# Antibody Fv mutants against a putative endonuclease

Target, a putative endonuclease (residues unprefixed): MYYAYIVASRSHNFYVGVTSDLMKRVWQHKEGIFEGYSKRYKCNRLVWFGAVLDAIAREKQLKGWSRVKKIGLIERQNPVWLDLSEGWGEEMVLPQQR

Starting Fv (heavy chain H: and light chain L:, each numbered sequentially): VH: QVQLVQSGAEVKKPGSSVKVSCKASGGPFIYQQISWVRQAPGQGLEWMGWILLALDRENYAQKFQGRVIITADESSNTAYMELNSLKSEDTAVYYCAKKTRVNAIIGGGTRRVLKSIWGQGTMVTVSS VL: DIVLTQTPLSLPVSLGDQASISCRSSQSLLSPGGNNYLHWYLQKPGQSPKLLIYKASKLGSGVPDRFSGSGSGTDFTLKISRVEAEDLGVYFCSQMFKDYKATFGAGTKLELK

Predicted starting complex, target first:
Amino acid sequence: MYYAYIVASRSHNFYVGVTSDLMKRVWQHKEGIFEGYSKRYKCNRLVWFGAVLDAIAREKQLKGWSRVKKIGLIERQNPVWLDLSEGWGEEMVLPQQR
Amino acid sequence: QVQLVQSGAEVKKPGSSVKVSCKASGGPFIYQQISWVRQAPGQGLEWMGWILLALDRENYAQKFQGRVIITADESSNTAYMELNSLKSEDTAVYYCAKKTRVNAIIGGGTRRVLKSIWGQGTMVTVSS
Amino acid sequence: DIVLTQTPLSLPVSLGDQASISCRSSQSLLSPGGNNYLHWYLQKPGQSPKLLIYKASKLGSGVPDRFSGSGSGTDFTLKISRVEAEDLGVYFCSQMFKDYKATFGAGTKLELK
């Protein structure tokens, strides 16, 4: 099973990805082990995900969407921008300030 | 407010099965990782497994692999732990548990800190 | 499975004493991001366990600052600066790391002399 997902920073910067193991991938984002945009902007809050048949196509589709469309996708299921992975494992969320 | 409420105590014979329920309230159920932990009288804590319904994923301790089945029902916000082929050494209190973050005021600021939520426990007694 | 070894198994104290409890892990619990996935629980008599410290050194919700945790990799310590009556009970170290399988130490009973 593949998942498309969106991780966000507290200031709502976005990173779109796909994975076969969402728990591990979210943990990796929270650990900051990926180089690039998601690490630089601390996109480590899981704000949306969905199971997909064609992960490559879905990822390309979502990465092509405007910011407004991605916000709409997120807020349809998660209007308050919860970190949906909160409590996964013993500690899968960063200490929060602000 | 998140709470976990478990089913009542059970007395079972060796070789039978038990199914303990754990009803969750507060927050979206399918995103909650519900763990099962047991404690035999006078003994320590023993993790059995967890379920995360949103990912259709379970994980079990090796000791219980093949004997324990952990399931969940979104419509009732209830997780279940079924232990098969009961033996006298399975006599224990069985807990469901989860973790969440809550706001706490620390040093002039609000921080999100980790909190564990445990059910009240279900005593399962296995005797002839 | 990751084995957690606690010492001592019983720790008699007087109120006001310092207390120190050790947990050793059979494998490193240190992540690439610098987090140690070792946690401490307190179980008071007749109660469910309560999370005390997570990620080796971070206090759980409502936990007073007389509790502290330290250590990295395989060796971890819980300290209580001044034991109070409400601190009596059994302390367990716990981990859930890369394989998402939890284990507990055997427990340390903190009790009055």
């Amino acid at each position: 099973m593949y998942y498309a997902y969106i991780v966000a920073s507290r200031s709502h910067n976005f990173y779109v990805g796909v994975t076969s193991d969402l728990m591990k991938r979210v943990w990796q984002h929270k650990e900051g082990i990926f180089e690039g945009y998601s690490k630089r902007y601390k996109c480590n809050r899981l704000v949306w995900f969905g199971a997909v048949l064609d992960a490559i196509a879905r990822e390309k589709q979502l990465k092509g969407w405007s910011r407004v469309k991605k916000i709409g996708l997120i807020e349809r299921q998660n209007p308050v921008w919860l970190d949906l992975s909160e409590g996964w494992g013993e500690e899968m969320v960063l200490p929060q300030q602000r | 407010q998140v709470q976990l409420v478990q089913s009542g105590a059970e007395v079972k014979k060796p070789g039978s099965s038990v199914k303990v329920s754990c009803k969750a309230s507060g927050g979206p159920f399918i995103y909650q990782q519900i763990s099962w932990v047991r404690q035999a009288p006078g003994q320590g804590l023993e993790w059995m497994g967890w379920i995360l319904l949103a990912l259709d994923r379970e994980n079990y301790a090796q000791k219980f692999q093949g004997r324990v089945i952990i399931t969940a029902d979104e419509s009732s916000n209830t997780a279940y732990m079924e232990l098969n082929s009961l033996k006298s050494e399975d006599t224990a209190v069985y807990y469901c548990a989860k973790k969440t973050r809550v706001n706490a005021i620390i040093g002039g600021g609000t921080r999100r800190v980790l909190k564990s939520i445990w059910g009240q426990g279900t005593m399962v007694t296995v005797s002839s | 499975d990751i084995v957690l070894t606690q010492t001592p198994l019983s720790l008699p104290v007087s109120l006001g004493d310092q207390a120190s409890i050790s947990c050793r892990s059979s494998q490193s619990l240190l992540s690439p991001g610098g987090n140690n996935y070792l946690h401490w629980y307190l179980q008071k008599p007749g109660q469910s366990p309560k999370l005390l410290i997570y990620k080796a050194s971070k206090l759980g919700s409502g936990v007073p600052d007389r509790f502290s945790g330290s250590g990295s990799g395989t060796d971890f310590t819980l300290k209580i600066s001044r034991v109070e009556a409400e601190d009596l009970g059994v302390y367990f170290c716990s981990q859930m790391f890369k394989d998402y399988k939890a284990t507990f130490g055997a427990g340390t009973k903190l009790e009055l002399k």

All structures and effects described here are model-based predictions, untested by experiment.

## 1. L:Y37E and L:Y100F

After L:Y37E and L:Y100F, the Fv was predicted to bind about as before, so the starting design remained the baseline. In CDR-L1, L:Tyr37 had hydrogen-bonded to Trp27 and Glu31; glutamate lost both bonds and placed a like charge near Glu31. In CDR-L3, L:Phe100 kept the tyrosine's contact with Met23 and added Lys24 and Gly89, perhaps offsetting that cost.

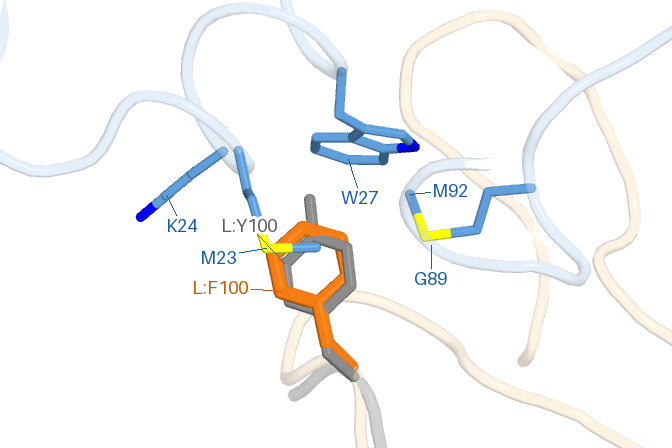
L:Y100F near Met23, Lys24 and Gly89, with the old side chain gray, the new one orange and target residues blue. Each close-up shows one of several predicted models, with close polar atoms joined by dashes; the discussion ignores those that don't recur across predictions.

## 2. H:Y31H and L:S31G

The sequence containing H:Y31H and L:S31G was predicted to bind more loosely and was discarded. In CDR-H1, histidine preserved the tyrosine's contacts with Phe49, Leu84 and Trp88. In CDR-L1, glycine removed a hydrogen bond to Glu31, and L:Gly33 lost another. A new salt bridge from L:Lys55 to Glu31 apparently did not compensate.

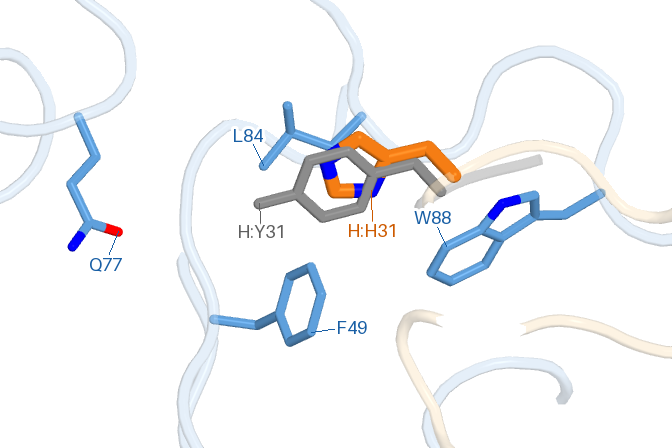
H:Y31H beside Phe49, Leu84 and Trp88.

## 3. L:K98Q and L:Y100W

The modelled complex with the L:K98Q and L:Y100W mutant was tighter, and this mutant became the baseline. L:Lys98 had made no stable contact, whereas glutamine lay against Trp27. L:Trp100 retained Met23 and also reached Trp27 and Gly89. The broad indole ring plausibly covered more of this largely nonpolar helix surface, although either CDR-L3 replacement could have contributed.

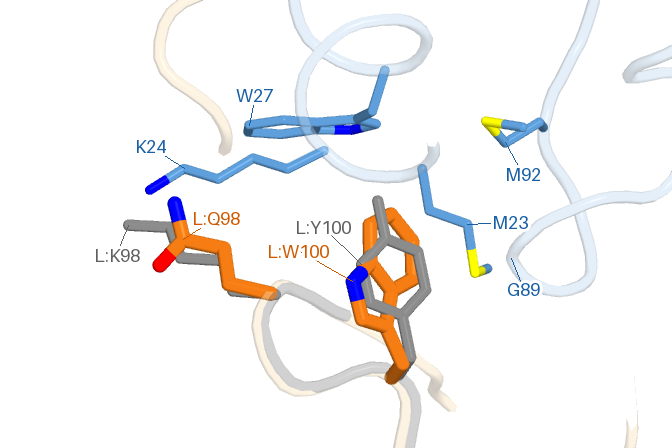
L:Y100W and L:K98Q with Met23, Trp27 and Gly89.

## 4. H:R111M and L:P32E

Predicted binding of the H:R111M and L:P32E mutant was about as strong as that of the baseline, which was retained. H:Arg111, in CDR-H3, had only grazed the target's C-terminus, and methionine found no lasting partner. L:Glu32 exchanged the proline's contact with Trp27 for one with Ile33. Neither original side chain appeared essential.

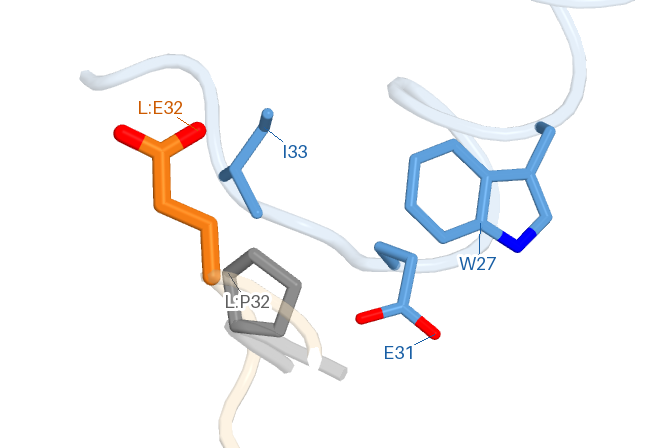
L:P32E near Trp27, Glu31 and Ile33.

## 5. H:L55F and H:R112A

After H:L55F and H:R112A, the Fv was expected to bind far more loosely, and both were rejected. In CDR-H2, H:Leu55 sat in a hydrophobic cluster of Tyr3, Leu22, Met23, Phe49 and Trp88. Phenylalanine touched the same residues, though its rigid ring may have fitted them poorly. H:Ala112 abolished the CDR-H3 salt bridge to Glu86, another plausible source of the loss.

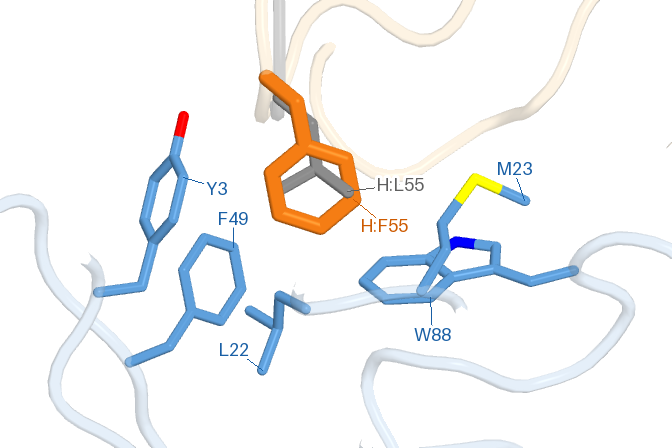
H:L55F among Tyr3, Leu22, Met23, Phe49 and Trp88.

## 6. H:L52F and L:Y37L

The sequence containing H:L52F and L:Y37L was computed to bind much more loosely and was dropped. L:Leu37 could not hydrogen-bond to Trp27 or Glu31 and lay against Glu91 and Val93 instead. In CDR-H2, H:Phe52 still touched Met23 and Trp88, but the Fv shifted and H:Gln33 lost its bond to Gly89. Since mutant 1 had tolerated losing the L:Tyr37 bonds, crowding by phenylalanine was a reasonable suspect.

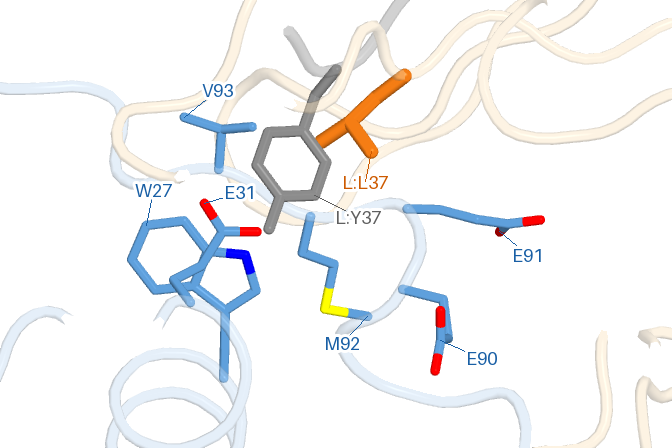
L:Y37L with Trp27, Glu31, Glu91 and Val93.

## 7. H:Q33L and L:G33S

The complex with the H:Q33L and L:G33S mutant was predicted to be tighter, making it the new baseline. In CDR-H1, leucine gave up the glutamine's hydrogen bond to the Gly89 backbone but kept a nonpolar surface against Trp88, which L:Trp100 now also reached. L:Ser33 retained the glycine's backbone bond to Glu31 and added one from its side chain. Both replacements seemed chemically matched to their partners.

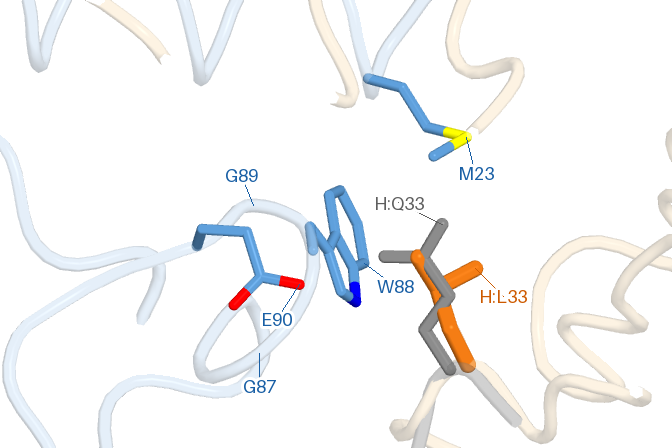
H:Q33L beside Trp88 and Gly89.

## 8. H:L52G and L:F97K

The H:L52G and L:F97K mutant was computed to bind far less strongly than the baseline and was rejected. Glycine removed the leucine's contacts with Met23 and Trp88, probably leaving a cavity, and H:Leu55 lost Tyr3. In CDR-L3, L:Phe97 had merely brushed Trp27 and lysine made no steady contact, so the heavy-chain replacement was the likelier cause.

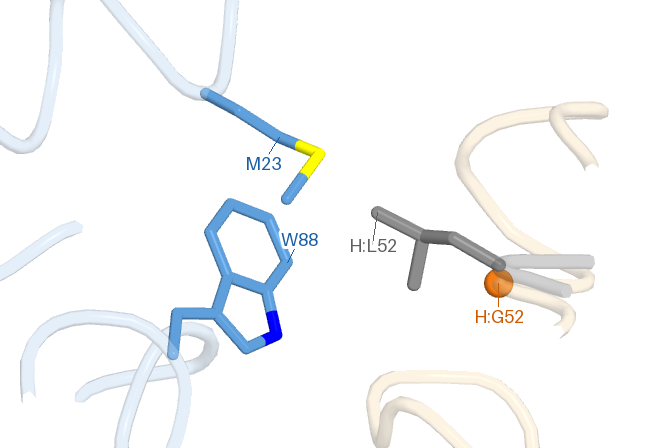
H:L52G facing Met23 and Trp88.

## 9. H:K99L and L:W100L

After H:K99L and L:W100L, the Fv's modelled binding was much looser, and the baseline stood. L:Leu100 kept Met23 but traded Trp27 and Trp88 for Met92 and Leu94, suggesting that this site preferred an aromatic ring. In CDR-H3, H:Leu99 touched Glu91 where lysine had touched Gly87, and the H:Arg101 salt bridge moved from Glu86 to Glu90. That rearrangement may also have contributed.

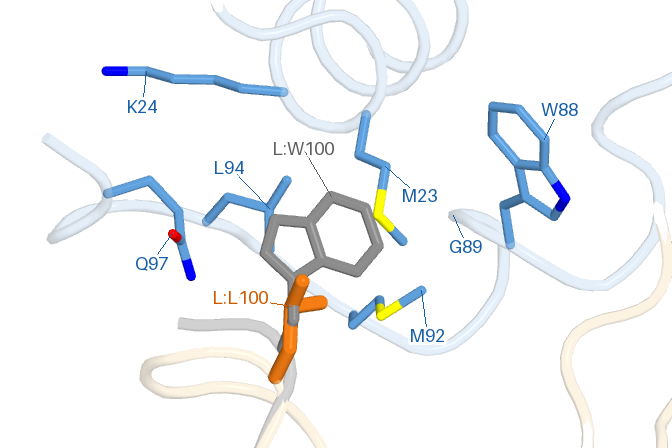
L:W100L with Met23, Trp88, Met92 and Leu94.

## 10. H:L55A and L:S31N

The sequence containing H:L55A and L:S31N was predicted to bind far more loosely and was discarded. Alanine made a backbone hydrogen bond to Tyr3 but no longer reached Leu22, Met23, Phe49 or Trp88. L:Asn31 lost the serine's bond to Glu31 and only skimmed Trp27. The Fv adopted a different binding orientation, perhaps because both its hydrophobic and polar anchors were disturbed.

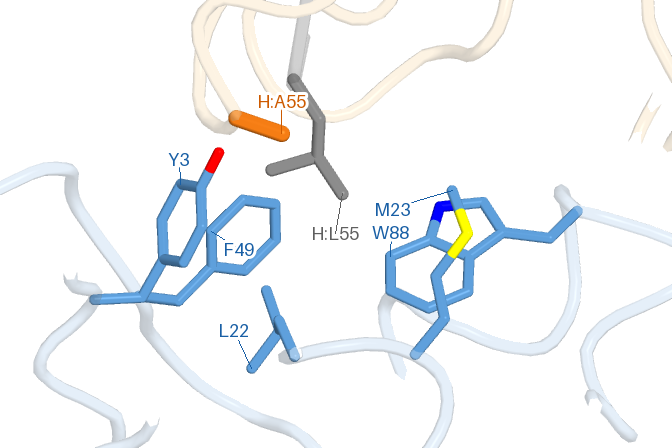
H:L55A with Tyr3, Leu22, Met23, Phe49 and Trp88.

## 11. H:L52I and H:R101P

The modelled complex with the H:L52I and H:R101P mutant was about as tight as the baseline, which was kept. Isoleucine preserved the contacts with Met23 and Trp88. Given the results with phenylalanine and glycine, the site seemed to need a medium-sized aliphatic residue. H:Pro101 stayed against Glu86 without the arginine's salt bridge, suggesting that this bridge was dispensable.

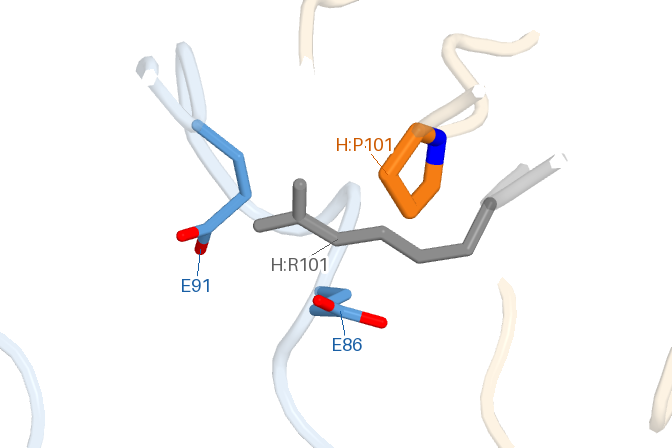
H:R101P near Glu86 and Glu91.

## 12. H:L114D and L:H39N

Binding of the H:L114D and L:H39N mutant was expected to be weaker, and it was not carried forward. In CDR-H3, H:Leu114 had rested against Glu91, whereas aspartate scarcely reached Glu90. A carboxylate probably suited this acidic loop poorly. Neither L:His39 nor its replacement made a steady contact, so any effect there was presumably indirect.

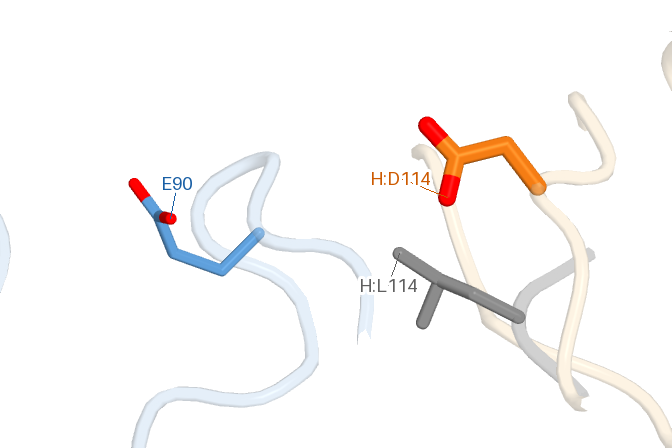
H:L114D near Glu90, with the old binder superimposed on the new pose.

## 13. H:V102N and L:S33Y

After H:V102N and L:S33Y, the Fv was predicted to bind more loosely, so the baseline was unchanged. Neither residue at H:102 engaged the target consistently. L:Tyr33 spread over Glu31, Gly32 and Ile33 and bonded to the Ile33 backbone, but it surrendered the serine's hydrogen bonds to Glu31. The extra surface apparently did not repay their loss.

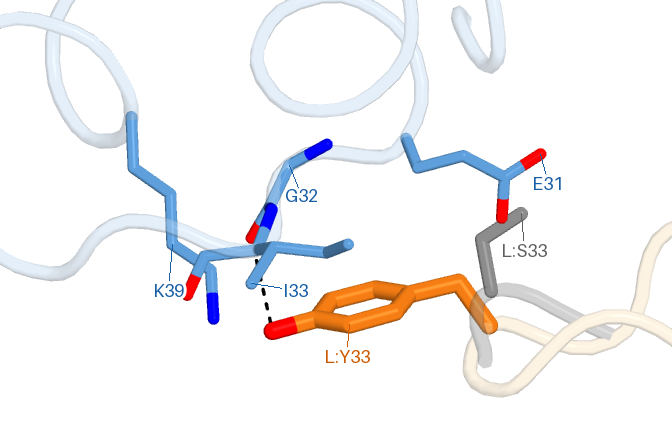
L:S33Y beside Glu31, Gly32 and Ile33.

## 14. L:P32Y and L:Y54R

The sequence containing L:P32Y and L:Y54R was predicted to bind with essentially unchanged tightness and was not adopted. L:Tyr32 kept the proline's contact with Ile33 but lost Trp27. At framework position L:54, arginine touched Glu91 where tyrosine had touched Met92. It formed no salt bridge, which may explain why the complementary charge brought no evident benefit.

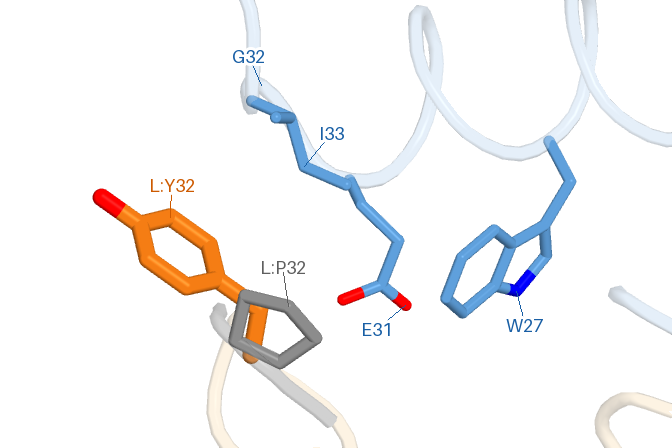
L:P32Y near Trp27 and Ile33.

## 15. H:R101G and L:P32S

The complex with the H:R101G and L:P32S mutant was computed to be tighter, and this mutant became the baseline. H:Gly101 exchanged the salt bridge to Glu86 for a backbone hydrogen bond. L:Ser32 lost Trp27 and only grazed Ile33. As the Fv shifted, H:Pro28 reached Leu82, H:Arg111 reached Gln96 and H:Leu114 reached Glu90, although the light chain lost some contacts, including the L:Ser33 backbone bond to Glu31. Glycine's flexibility may have let CDR-H3 settle better, but its effect was not isolated.

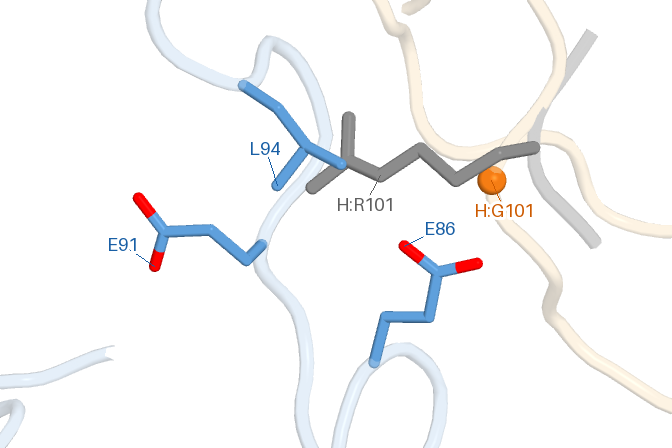
H:R101G near Glu86, Glu91 and Leu94.

## 16. L:S32V and L:Y54N

The L:S32V and L:Y54N mutant was predicted to bind about as strongly as the baseline, which was retained. Valine, like serine, made only glancing contact. L:Asn54 kept Glu91, lost Glu90 and gained Met92, including a hydrogen bond to its backbone. As in mutant 14, both positions appeared permissive.

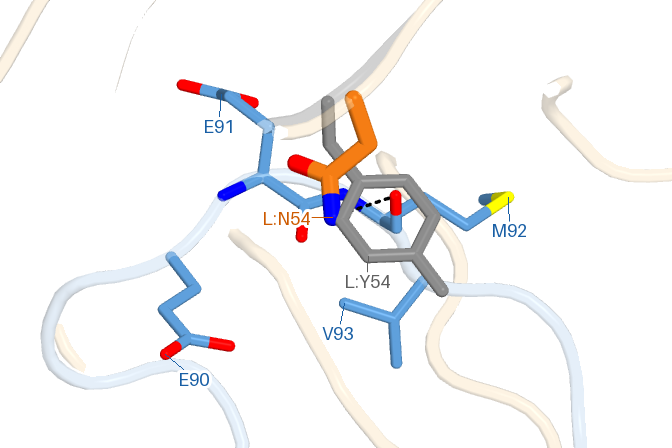
L:Y54N beside Glu90, Glu91 and Met92.

## The final design and the target's preferences

The best design was mutant 15: VH: QVQLVQSGAEVKKPGSSVKVSCKASGGPFIYQLISWVRQAPGQGLEWMGWILLALDRENYAQKFQGRVIITADESSNTAYMELNSLKSEDTAVYYCAKKTGVNAIIGGGTRRVLKSIWGQGTMVTVSS VL: DIVLTQTPLSLPVSLGDQASISCRSSQSLLSSSGNNYLHWYLQKPGQSPKLLIYKASKLGSGVPDRFSGSGSGTDFTLKISRVEAEDLGVYFCSQMFQDWKATFGAGTKLELK

It carried H:Q33L, H:R101G, L:P32S, L:G33S, L:K98Q and L:Y100W. Its interface was modelled with confidence, and it was predicted to bind far more tightly than the starting Fv.

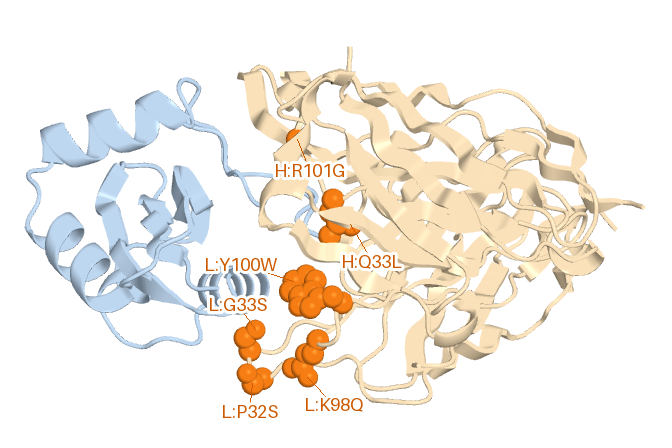
The whole final complex, with the target pale blue, the Fv pale orange and side chains differing from the start as orange spheres.

Because replacements came in pairs, individual preferences remained inferences. On the hydrophobic patch around Met23, Phe49 and Trp88, the predictions favored leucine at H:55 and H:33, leucine or isoleucine at H:52, and an aromatic residue at L:100, with tryptophan in the best design. H:Tyr31 bordered this patch, and H:Arg57 paired with neighboring Asp21.

Around Glu31, they favored small hydrogen-bond donors, namely serine at L:31 and L:33, supported by L:Asn35 and L:Tyr37. Along the acidic loop from Glu86 to Glu91, they favored keeping the H:Arg112 salt bridge and the nonpolar H:Leu114, with glycine at H:101. Positions L:32 and L:54 accepted varied side chains.

The predictions argued against phenylalanine or very small residues at H:52 and H:55, leucine at L:100, glycine or asparagine at L:31, a bulky ring at L:33 and a negative charge at H:114.